# Reading a minibinder's interface with a DUF2538 protein

The target is a DUF2538 domain-containing protein from Staphylococcaceae, possibly just one domain of it. The binding site is mostly helical, combining a stretch near the N-terminus with two later segments and nearby loops.

Target sequence: MRKSYDKVTNIHEMMDNLEELIKNSNQPKIENEYFYLNHEHKELYLSLRSYFSESENNPSVDAACYITAIPEIYEVVNIFDHIFPLDWINHNGKLSDEFKKLRPHMQYIALAAAEASNIKFNTRPALSLGMDYWNIEQLKVFWQYTIIRRKNAM

The binder has 68 residues and meets this site with two helices.

Starting binder: HKTPLELEREAVIDEGLDWLAAMKAEVKAAEANGDDSPETTRRFSTRVFLQSMKYVAEASEIKAEIDA

None of these binders has been made or tested; all structures and binding effects are predictions. Each variant is compared with the baseline, the best design so far. Substitutions are always in the binder.

## 1. L20E

L20, on the binder's first helix, packs against target M15, L18 and E19. Is L20E worth ordering?

No, predicted binding drops sharply. No reliable pose emerges, but the likely trouble is a negative charge pushed against hydrophobic side chains and another glutamate.

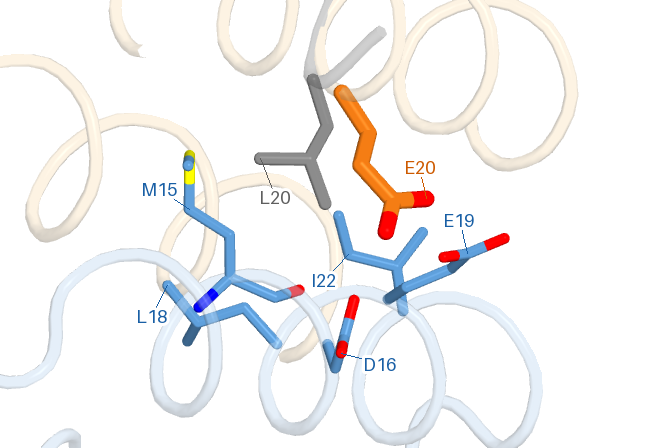
L20E laid onto the earlier pose near target M15, L18 and E19, with the old side chain gray, the new one orange and target residues blue. The close-ups each come from a single predicted structure, whose polar contacts are dashed; a bond that most other predictions lack is treated as absent in the text.

## 2. K24R

K24, also on the first helix, rests on target M15 and forms salt bridges with D16 and E19. How well does the binder do after K24R?

About as well as before, by prediction. Arginine keeps those contacts and adds a hydrogen bond to M15's backbone. Either positive side chain seems to suit this acidic patch.

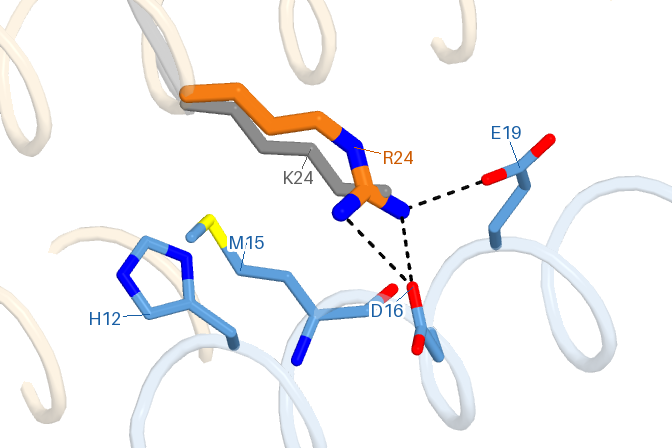
K24R with target H12, M15, D16 and E19.

## 3. A59M

A59, on the second helix, only grazes target S25. Would A59M hurt the binder's grip?

Yes, it is predicted to weaken binding. Methionine gains no real contact, and the pose shifts, making some contacts elsewhere but breaking binder K24's salt bridge to target D16. The extra bulk may be hard to accommodate.

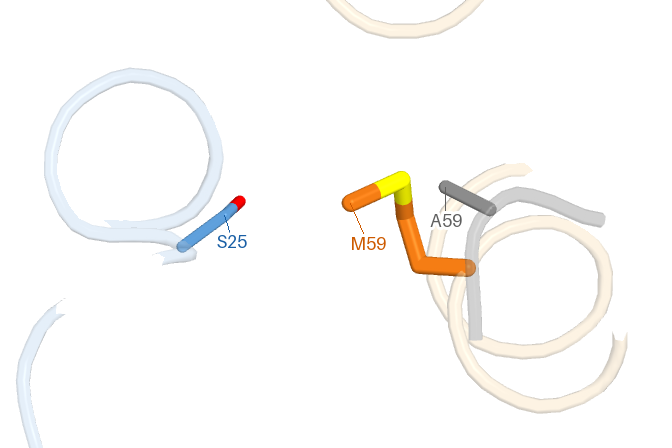
A59M near target S25, with the old binder laid onto the new pose.

## 4. M23R

M23, on the first helix, just brushes target M15. True or false: M23R favors binding.

True, according to the prediction, and this becomes the baseline. Arginine hardly reaches M15 either. Contacts rearrange around the target's N24 to Q27 segment, but none clearly explains the gain.

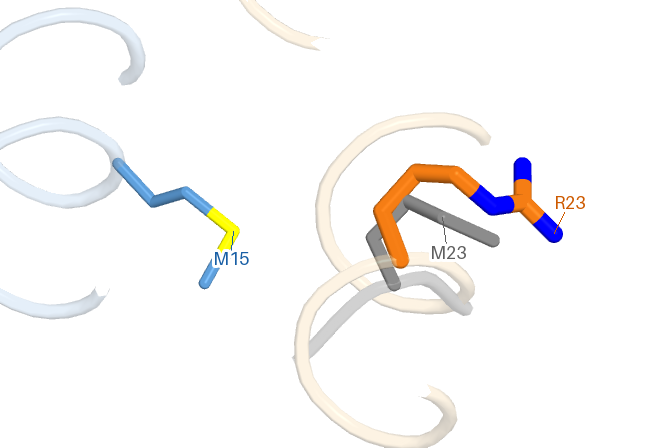
M23R beside target M15.

## 5. T46N

T46, on the second helix, packs against target Y74. What does T46N do to affinity?

It raises predicted affinity and joins the baseline. N46 still packs on Y74 and now hydrogen-bonds with it, including to its backbone. Asparagine's amide can both donate and accept hydrogen bonds, which probably suits this spot.

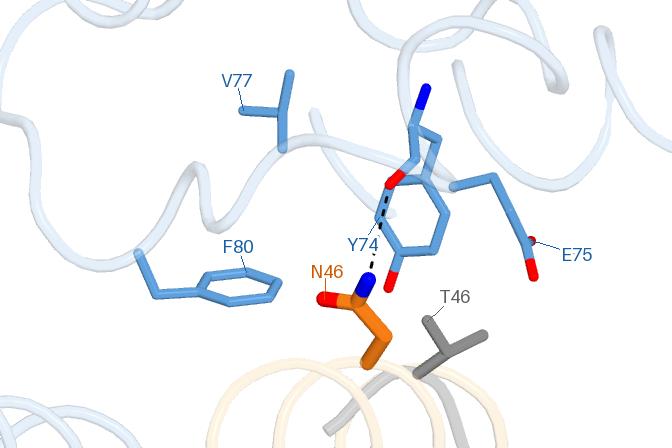
T46N with target Y74, E75, V77 and F80.

## 6. R9S+N46V

R9, on the first helix, hydrogen-bonds to the backbone of target N24 and S25, while N46 bonds to target Y74. Does R9S+N46V bind better or worse?

Much worse, in the prediction. Serine makes no lasting contact, and valine keeps only the packing on Y74. Losing hydrogen bonds at both places may be responsible, but neither substitution can be blamed separately.

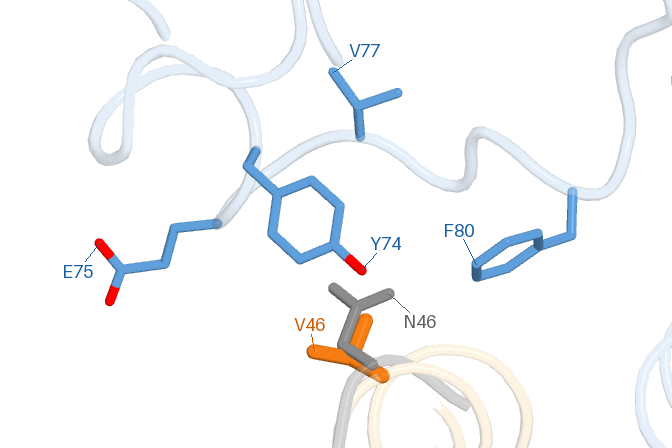
N46V with target Y74, E75, V77 and F80.

## 7. L20G

In the current baseline, L20 contacts target M15, L18, E19 and I22. How does binding fare after L20G?

It is expected to be weaker. Glycine retains only a glancing contact with M15. Having no side chain, it offers little to pack against and may also loosen the helix.

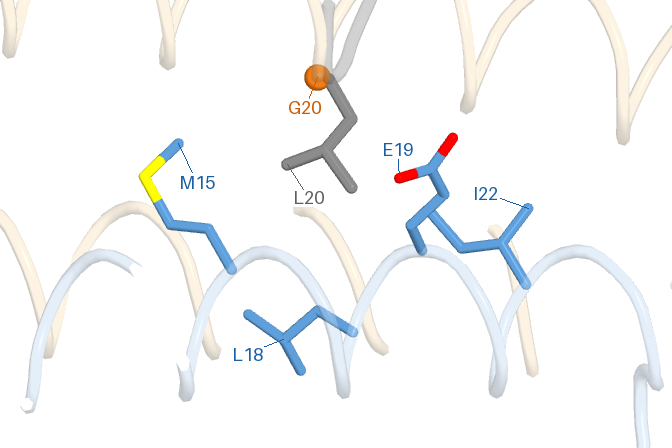
L20G with target M15, L18, E19 and I22.

## 8. F49S

F49, on the second helix, sits among target L18, S47, L48, Y51, Y74 and F80. Would F49S weaken the hold?

Yes, predicted binding falls steeply. Serine scarcely reaches L18, Y74 and F80. A small polar group probably leaves empty the largely hydrophobic pocket that the ring filled.

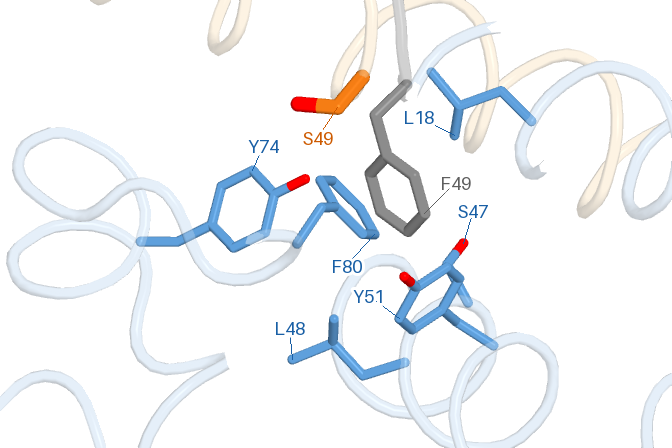
F49S among target L18, S47, L48, Y51, Y74 and F80.

## 9. R9K

R9 donates hydrogen bonds to the backbone of target N24 and S25. True or false: R9K favors binding.

False; predicted binding is essentially unaffected. Lysine only skims S25, while binder K63 picks up hydrogen bonds to target N24 and N26. Arginine's bonds appear dispensable here, perhaps because others replace them.

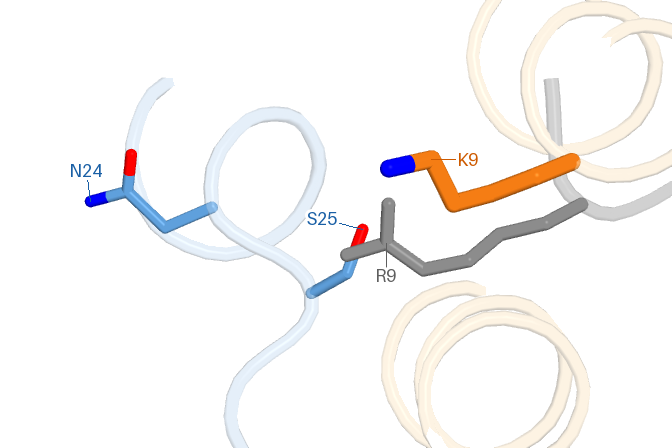
R9K beside target N24 and S25.

## 10. S45N

S45, on the second helix, lies just within reach of target I11, M14, N78 and F80. What does S45N do to affinity?

It lowers predicted affinity greatly. Asparagine packs against I11 and M14, but several contacts along the binder's first helix disappear. A larger polar group may crowd this mostly hydrophobic space.

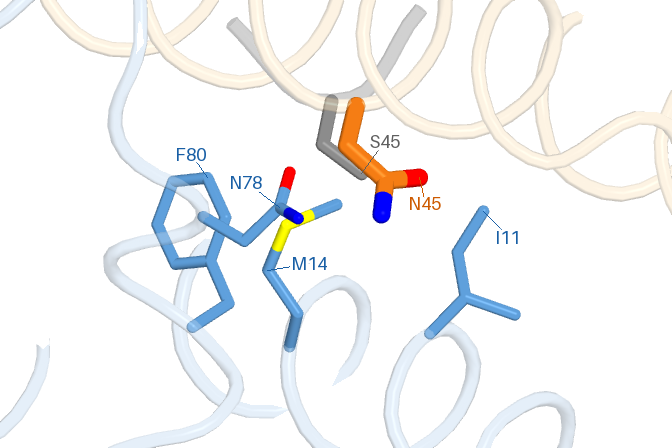
S45N with target I11, M14, N78 and F80.

## 11. D36E+N46G

D36, in the binder's loop, hydrogen-bonds through its backbone to target K7, and N46 bonds to target Y74. Is D36E+N46G a better pick than the baseline?

No, computed binding drops. Glutamate finds no stable partner, and glycine makes only faint contact with target Y74 and F80. Losing the asparagine is a plausible cause, though the paired substitutions leave that open.

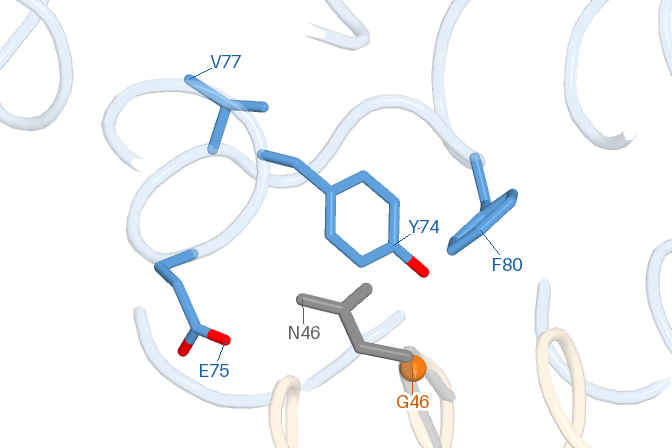
N46G with target Y74, E75, V77 and F80.

## 12. D36V

D36 touches target K7 through that backbone hydrogen bond. How well does the binder do with D36V?

Better, by prediction, so this variant becomes the baseline. Valine has no persistent target contact in this model, while binder N46 gains a hydrogen bond to the backbone of target V77. The local contacts do not explain the improvement.

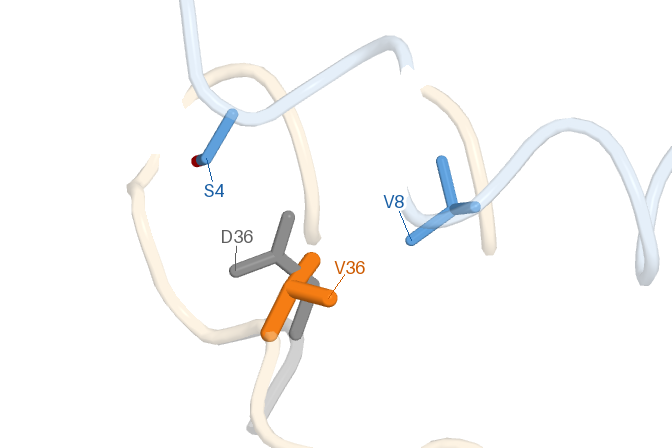
D36V near target S4 and V8.

## 13. L20A

L20 still lies against target M15, L18, E19 and I22. Would L20A hurt binding?

No, predicted binding holds steady, and the baseline keeps leucine. Alanine only lightly touches M15, E19 and I22, so leucine's bulk seems optional. Unlike glycine, alanine favors a helix, and unlike glutamate, it brings no charge, which may explain the differing outcomes.

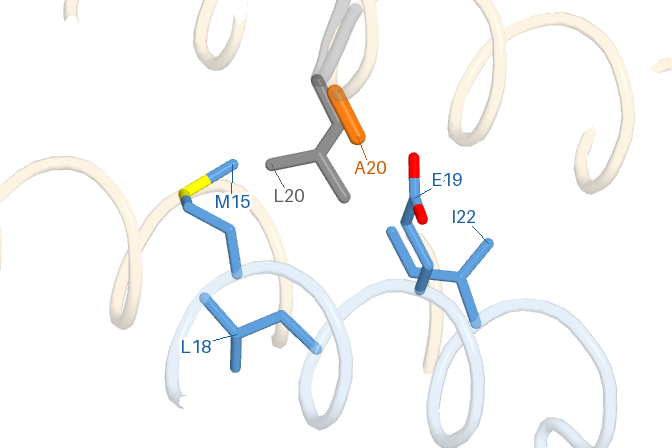
L20A with target M15, L18, E19 and I22.

## 14. V56L

V56, on the second helix, packs against target L21, I22 and Q27. True or false: V56L favors binding.

False; the prediction is about the same. Leucine keeps L21 and I22 and trades Q27 for S25. This surface apparently accepts either aliphatic side chain.

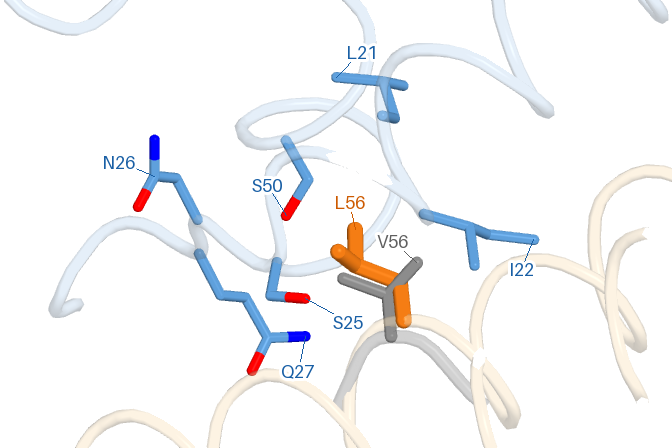
V56L with target L21, I22, S25 and Q27.

## 15. R23V+E61T

R23 only grazes target M15, and E61, on the second helix, has no consistent target contact. What does R23V+E61T do to affinity?

It cuts predicted affinity sharply. Neither new residue engages the target any more closely, so direct contacts offer little explanation. Valine and threonine both branch near the backbone and could strain their helices, but their effects cannot be separated.

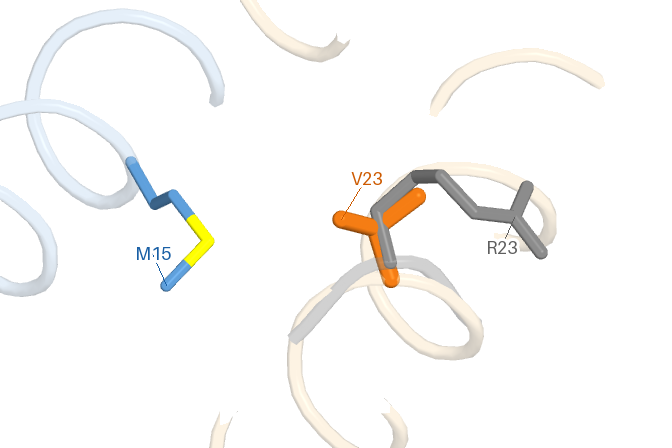
R23V beside target M15.

## 16. T41V+A57K

On the second helix, T41 packs against target I11 and A57 just brushes target Q27. Is T41V+A57K worth choosing over the baseline?

Yes, predicted binding improves, and both substitutions are kept. V41 still packs on I11, now with a methyl in place of a hydroxyl, and K57 forms a salt bridge with target E43. Both look like good chemical matches, though either or both could account for the gain.

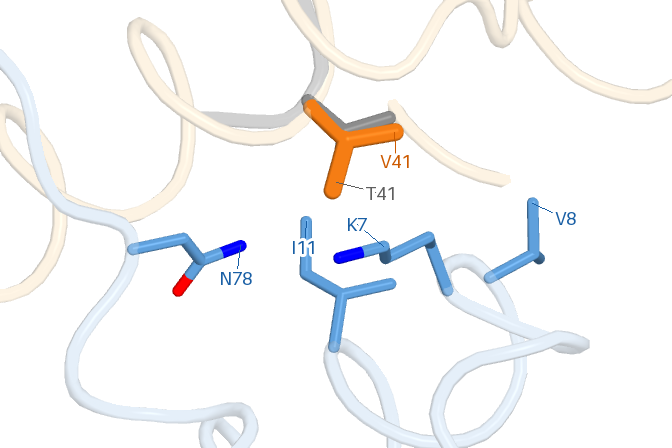
T41V with target K7, V8, I11 and N78.

## The resulting design

The best design carries M23R+D36V+T41V+T46N+A57K. It is predicted to bind far better than the start, with a confidently modelled interface in which binder V36 also packs against target V8.

Final binder: HKTPLELEREAVIDEGLDWLAARKAEVKAAEANGDVSPETVRRFSNRVFLQSMKYVKEASEIKAEIDA

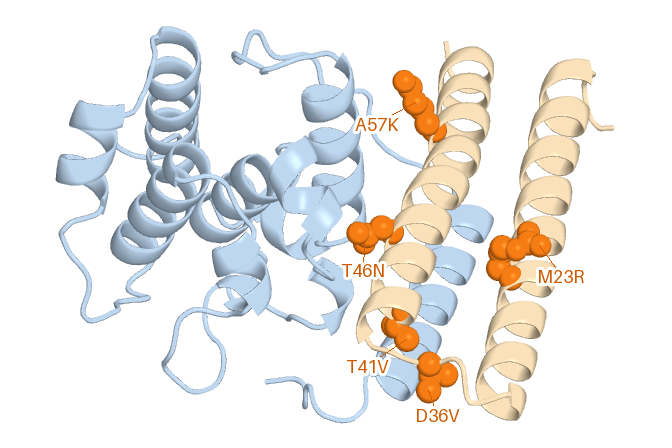
The final complex, with the target pale blue, the binder pale orange and the side chains that differ from the start as orange spheres.

## What this target wants

The predictions favor a hydrophobic center, with binder F49 filling the pocket lined by target L18, L48, Y51, Y74 and F80. Along the target's N-terminal helical stretch, they favor uncharged, helix-friendly leucine or alanine at binder position 20, and valine or leucine at 56. Binder I13, L17, V27 and F44 add packing, though they were never varied.

Around that center, the models favor polar partners: lysine or arginine at binder position 24 for target D16 and E19, and asparagine at 46 for the backbone of target Y74 and V77. Binder position 9 takes arginine or lysine. R23 and V36 are favored for unclear reasons, and V41 and K57 are supported only as a pair.

The predictions argue against glutamate or glycine at binder position 20, serine at 49, and enlarging the small residues at 45 and 59 to asparagine and methionine, respectively. Both double substitutions that remove N46 are also disfavored, as is R23V+E61T.